# Nanobody mutations against an HD/PDEase domain-containing protein

Target, an HD/PDEase domain-containing protein from Pseudomonadota: MHGKQQRKYTGEPYVLHCLEVARTVADVGGTPTMIVAALLHDVIEDTEATIEDVRAAFGEDIAQGVAWLTDASRPEDGNRAIRKAIDRAHLARAPAEMKTVKLADVISNTRSIVEHGDGFARVYLREISSLLEVLTEGDPALLRLAQAEVERGTAKWLT

Starting nanobody, numbered sequentially along the chain: EVQLVESGGGLVQPGGSLRLSCAASGFFFRPWDMSWVRQAPGKGLEWIGRIDFYGKTGYNPSLQSLVTISRDNSKNTLYLQMNSLRAEDTATYYCAREDGSIDDDGDYWGQGTTVTVSS

All structures and binding outcomes here are computed predictions, untested by experiment.

## 1. Asp99Val

What happens when Asp99Val replaces an acid in the binder's CDR3 with a branched hydrophobic residue?

Prediction: The modelled interaction gets weaker. Asp99 only grazes target Val123, and the mutant cannot be placed reliably, so the contacts leave the loss unexplained. The starting design remains the baseline.

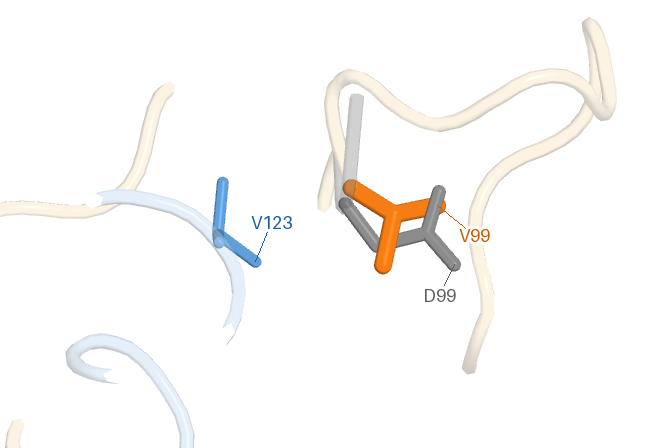
Asp99Val near target Val123, with the old side chain gray, the new one orange and target residues blue. Throughout, dashed lines are the polar contacts of just the one model drawn; the text goes by what most predictions agree on, which may be fewer bonds.

## 2. Lys56Arg

Does Lys56Arg, exchanging one positive residue for another in CDR2, matter?

Prediction: This mutant is a better predicted binder and becomes the baseline. Lys56 rests against target Glu45 and Pro75. Arginine keeps the Pro75 contact and forms a salt bridge with target Asp71, which its broad guanidinium group may reach more easily.

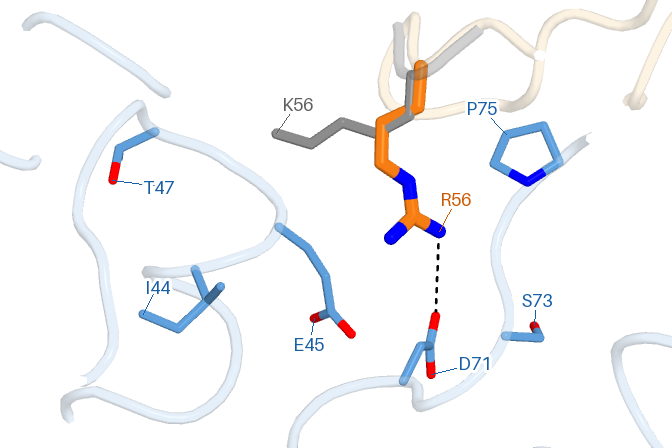
Lys56Arg with target Glu45, Asp71 and Pro75.

## 3. Tyr54Ser

How does the binder fare when Tyr54Ser removes a CDR2 ring but keeps a hydroxyl?

Prediction: It is a poorer predicted binder, so Tyr54 stays. Tyrosine lies against target Glu45 and Asp46, whereas serine, probably too short, makes no lasting contact. The salt bridge from binder Arg56 to target Asp71 also disappears.

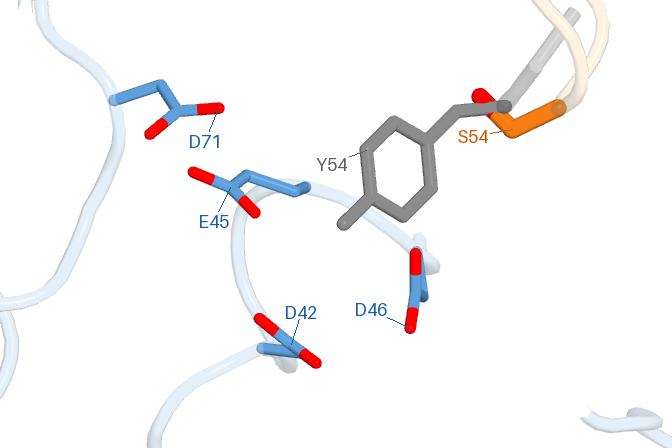
Tyr54Ser with target Glu45, Asp46 and Asp71.

## 4. Arg50Gly

What follows when Arg50Gly removes a CDR2 side chain altogether?

Prediction: The modelled interaction gets much weaker, and Arg50 is retained. Arginine sits against target Pro75 and hydrogen-bonds to the backbone of Pro75 and Gly78, while glycine holds no stable contact. That loss apparently outweighs both relief from the like charge of target Arg83 and a hydrogen bond gained between binder Tyr54 and target Asp42.

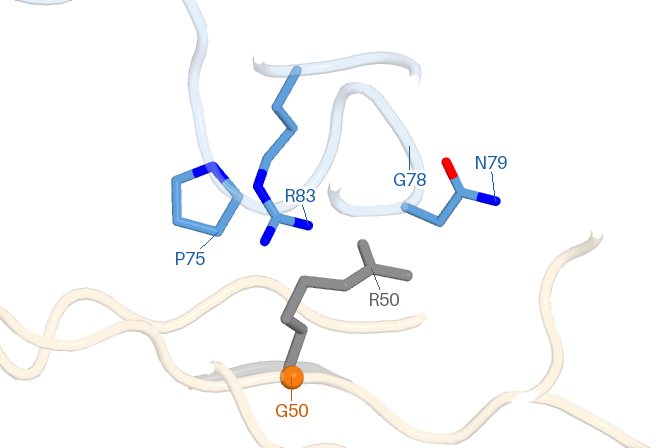
Arg50Gly with target Pro75, Gly78 and Arg83.

## 5. Asp52Glu, Tyr54Arg and Asp104Glu

What comes of combining Asp52Glu and Tyr54Arg in CDR2 with Asp104Glu in CDR3?

Prediction: Modelled binding is about the same, and the baseline stands. Glu52 forms a salt bridge with target Arg83, and Arg54 pairs with target Asp42, Glu45 and Asp46. However, binder position 104 loses its hydrogen bond to target Asn79, and Arg56 its bridge to target Asp71. Gains and losses may cancel.

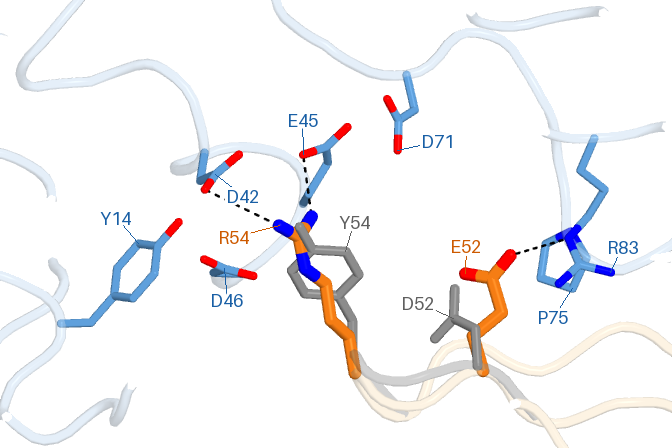
Tyr54Arg and Asp52Glu with target Asp42, Glu45, Asp46 and Arg83.

## 6. Arg56Asn

How does CDR2 respond to the shorter, neutral side chain of Arg56Asn?

Prediction: The mutant is a far poorer predicted binder and is set aside. Arg56 engages target Asp71 and Pro75, but the asparagine variant has no dependable placement. Taken with lysine's result, this suggests that the acidic patch prefers a long, positive side chain.

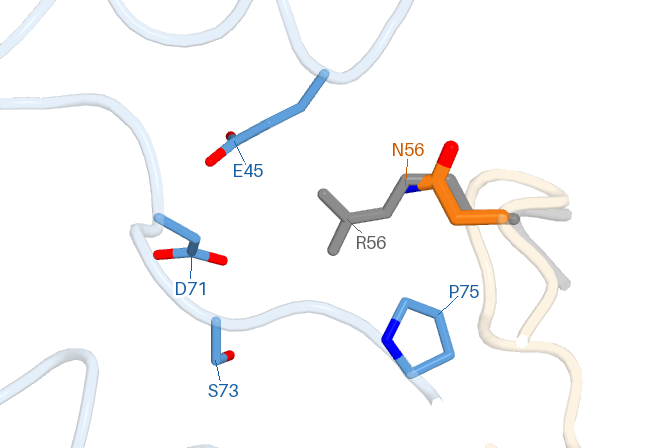
Arg56Asn with target Glu45, Asp71 and Pro75.

## 7. Arg50Gln, Thr57Lys and Gly58Asn

What is the joint effect of Arg50Gln, Thr57Lys and Gly58Asn, all in CDR2?

Prediction: The modelled interaction weakens sharply, so none is kept. The mutant's position on the target is uncertain. Losing Arg50's hydrogen bonds could contribute, as could enlarging binder residues 57 and 58 beside target Pro75 and Glu76, but these effects cannot be separated.

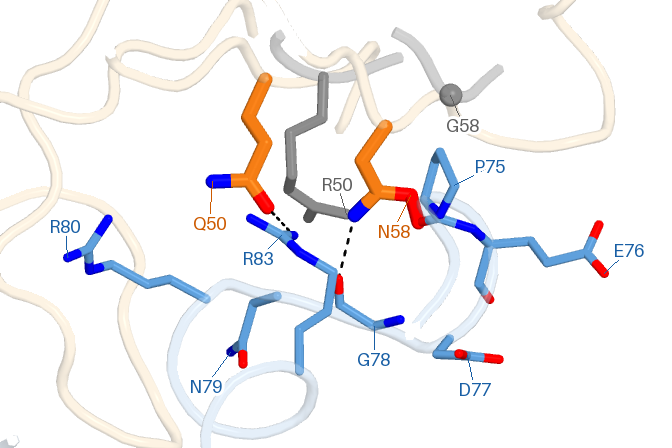
Arg50Gln and Gly58Asn with target Pro75, Glu76 and Gly78.

## 8. Trp32Leu, Arg56Lys and Gly100Asp

What do Trp32Leu in CDR1, Arg56Lys in CDR2 and Gly100Asp in CDR3 do together?

Prediction: They give a much poorer predicted binder, and the baseline holds. No reliable complex emerges. The mutations shrink the side chain covering target Gly119, Phe120 and Val123, remove the arginine paired with target Asp71, and add an acid near target Glu127. Any of these might contribute.

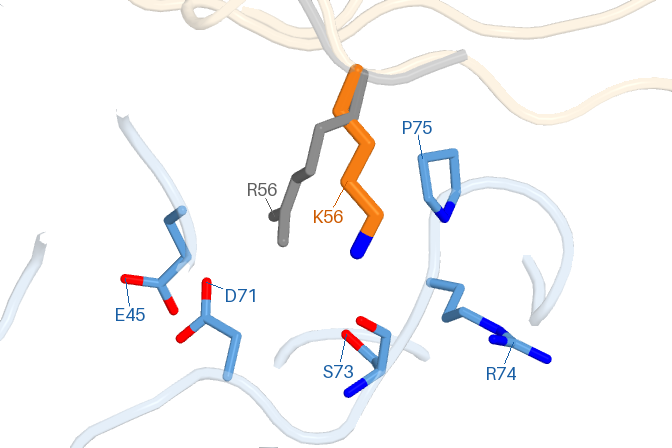
Arg56Lys, laid onto the earlier design's pose, with target Glu45, Asp71 and Pro75.

## 9. Ile102Trp

Does a large aromatic ring in CDR3, introduced by Ile102Trp, make a difference?

Prediction: The modelled interaction is essentially unchanged, so Ile102 stays. Both residues hydrogen-bond through their backbone to target Asn79. Tryptophan also lies against target Ala81, Ile82 and Ala85, but the extra contact brings no evident benefit.

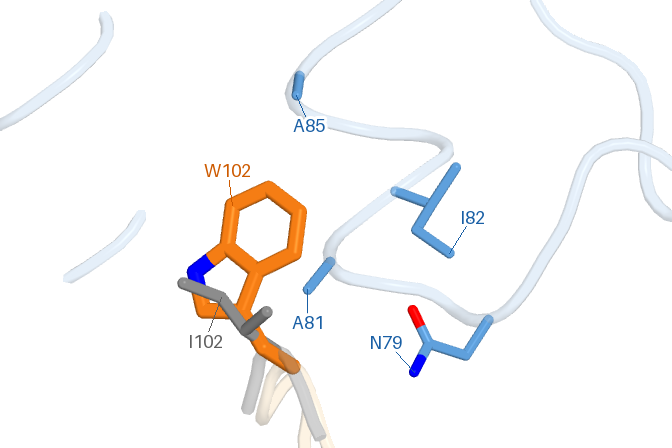
Ile102Trp with target Asn79, Ala81, Ile82 and Ala85.

## 10. Tyr54Lys, Thr57Tyr and Gly100Leu

Where do Tyr54Lys and Thr57Tyr in CDR2, plus Gly100Leu in CDR3, leave the design?

Prediction: Modelled binding becomes far weaker, and the mutant is dropped. Lysine might seem suited to target Glu45 and Asp46, but it replaces the ring resting on them, while leucine adds bulk near target Arg80 and Ala81. Without a trustworthy structure, the cause remains open.

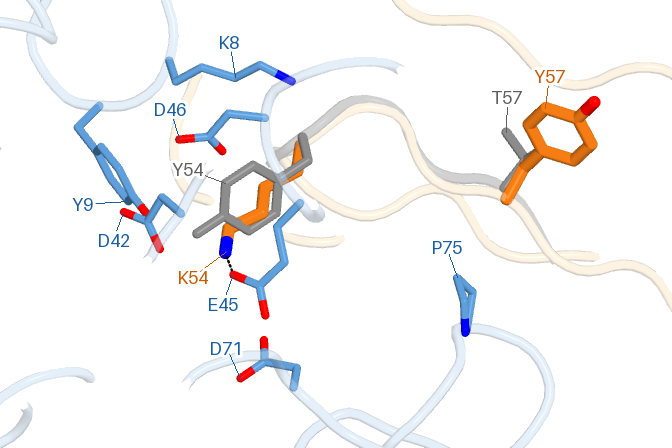
Tyr54Lys and Thr57Tyr with target Glu45, Asp46 and Pro75.

## 11. Thr57Arg

What if Thr57Arg adds a positive charge to CDR2?

Prediction: The mutant is a comparable predicted binder and is not carried forward. Like threonine, arginine merely brushes target Pro75 and Glu76, forming no salt bridge. This position seems to have room for a long side chain.

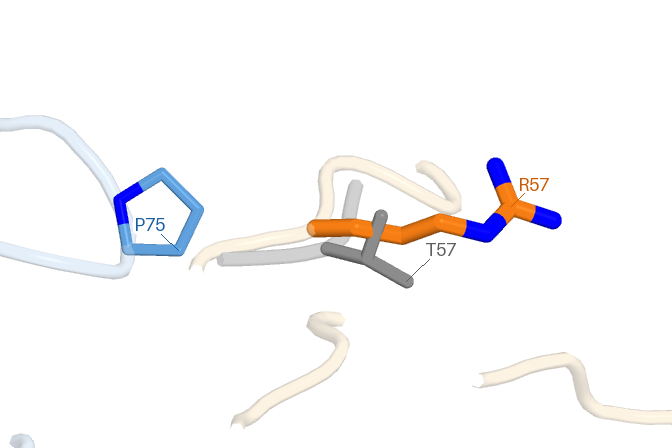
Thr57Arg with target Pro75.

## 12. Asp104Thr

What results when Asp104Thr swaps a CDR3 acid for a neutral, polar residue?

Prediction: The modelled interaction gets stronger, making this the new baseline. Asp104 hydrogen-bonds to target Asn79, and threonine bonds to the same residue through its backbone. Shedding the charge may help the loop settle there, though the contacts alone do not establish why.

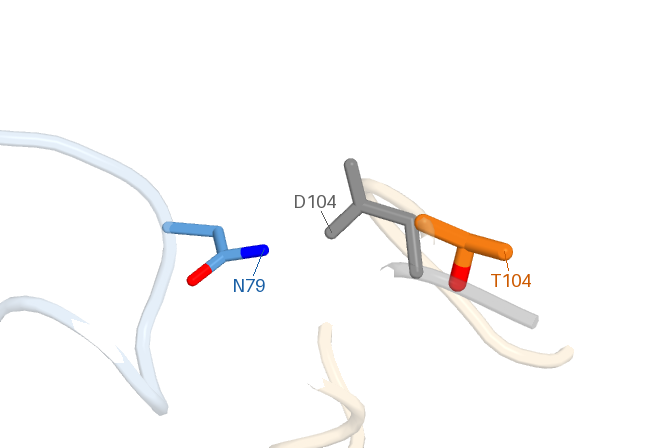
Asp104Thr with target Asn79.

## 13. Gly58Lys

How does Gly58Lys, placing a long, positive side chain in CDR2, compare with the baseline?

Prediction: It makes a far poorer predicted binder, so Gly58 remains. Glycine sits at the edge of target Pro75 and Glu76, and the mutant has no well-defined binding position. Despite the nearby acid, this site may need glycine's small size or backbone flexibility.

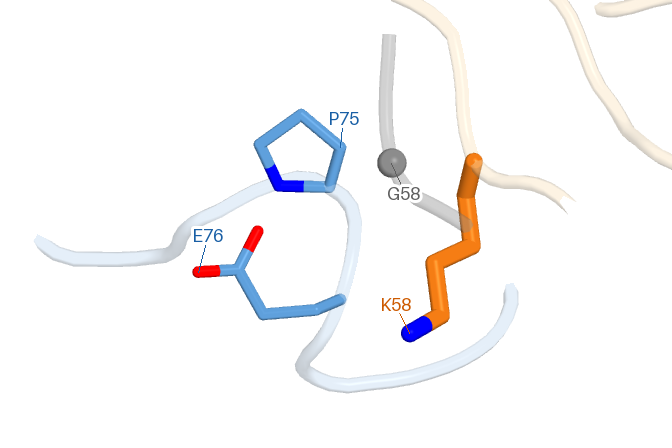
Gly58Lys with target Pro75 and Glu76.

## 14. Trp32Leu

What does the CDR1 mutation Trp32Leu do on its own?

Prediction: The modelled interaction gets much weaker, and Trp32 is kept. Tryptophan spans target Gly119, Phe120 and Val123, whereas the leucine variant cannot be positioned with confidence. Leucine is also hydrophobic but probably too small for this patch. This mutation alone could account for mutant 8, without showing that its companions are harmless.

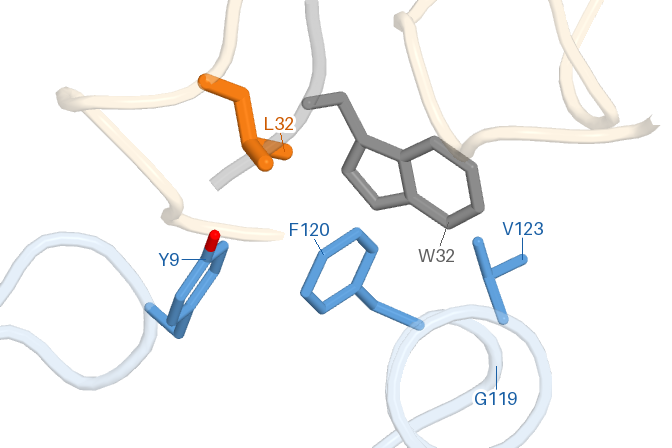
Trp32Leu with target Gly119, Phe120 and Val123.

## 15. Trp32Gln, Gly58Leu and Gly100Phe

How do Trp32Gln, Gly58Leu and Gly100Phe, one in each CDR, act together?

Prediction: The result is a much poorer predicted binder, leaving the baseline in place. No convincing complex forms. Removing the ring from target Phe120 and enlarging binder position 58 echo mutants 14 and 13, so little can be concluded about Phe100 itself.

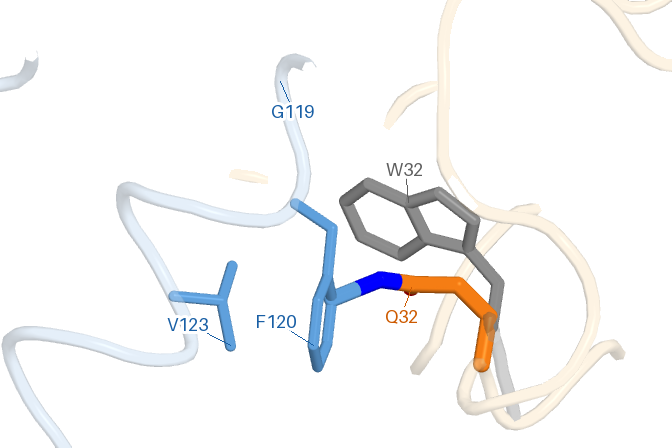
Trp32Gln with target Gly119, Phe120 and Val123.

## 16. Phe28Asn, Arg30Ile and Phe53His

What happens when Phe28Asn and Arg30Ile in CDR1 accompany Phe53His in CDR2?

Prediction: The mutant is a better predicted binder, and all three mutations are kept. Asn28 preserves the backbone hydrogen bond to target Asp118 but gives up Phe28's contact with target Tyr9. Binder positions 30 and 53 both release target Lys8, and His53 only skims target Arg80. These changes are mostly losses and do not explain the gain, nor can any one mutation take the credit.

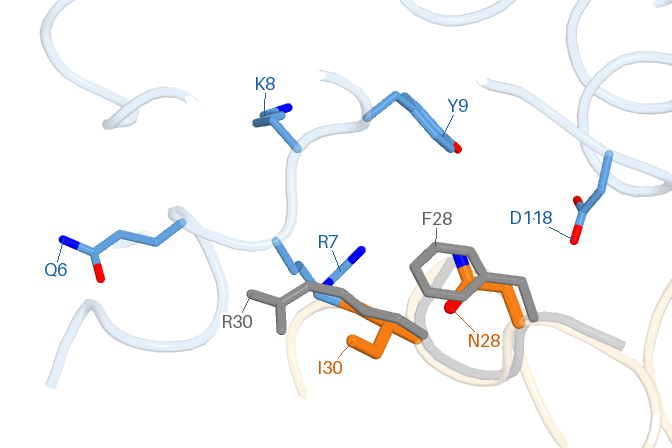
Phe28Asn and Arg30Ile with target Lys8, Tyr9 and Asp118.

## The overall best design

Mutant 16 ranks highest, carrying Phe28Asn, Arg30Ile, Phe53His, Lys56Arg and Asp104Thr. It is a far better predicted binder than the start, with an interface modelled at moderate confidence.

Final sequence: EVQLVESGGGLVQPGGSLRLSCAASGFNFIPWDMSWVRQAPGKGLEWIGRIDHYGRTGYNPSLQSLVTISRDNSKNTLYLQMNSLRAEDTATYYCAREDGSIDTDGDYWGQGTTVTVSS

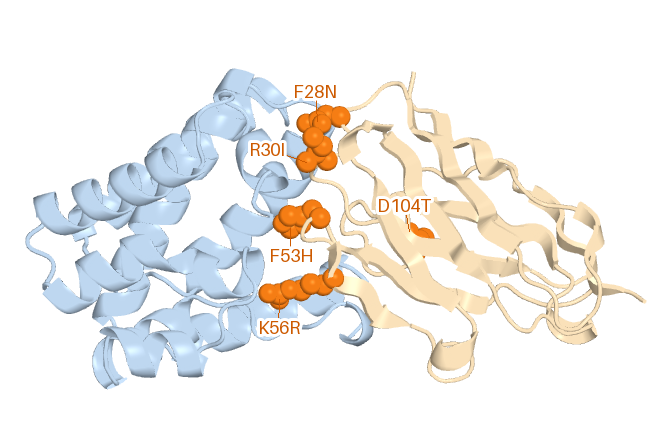
The final complex, with the target pale blue, the binder pale orange and side chains that differ from the start as orange spheres.

## What this target wants from a binder

The predictions favor a broad aromatic side chain at binder position 32, where tryptophan covers target Gly119, Phe120 and Val123. In CDR2, they favor Arg50 for hydrogen bonding to the target backbone, glycine at 58, and a large residue such as tyrosine at 54, against target Glu45. Arginine is the best residue tried at 56, although in the final model it keeps its contact with target Pro75 without the Asp71 salt bridge.

Binder Asp33 and Glu98 supply acids for target Arg80 and Arg83, and binder Pro31 rests on target Phe120, though none of these is varied. The CDR3 backbone at 101, 102 and 104 hydrogen-bonds to target Asn79, with neutral threonine preferred over aspartate at 104.

The predictions argue against shrinking Trp32, Arg50, Tyr54 or Arg56, enlarging Gly58, or replacing Asp99 with valine. Every mutant altering Gly100 fares badly, but always alongside other mutations. Added salt bridges or hydrophobic contacts do not by themselves guarantee stronger predicted binding.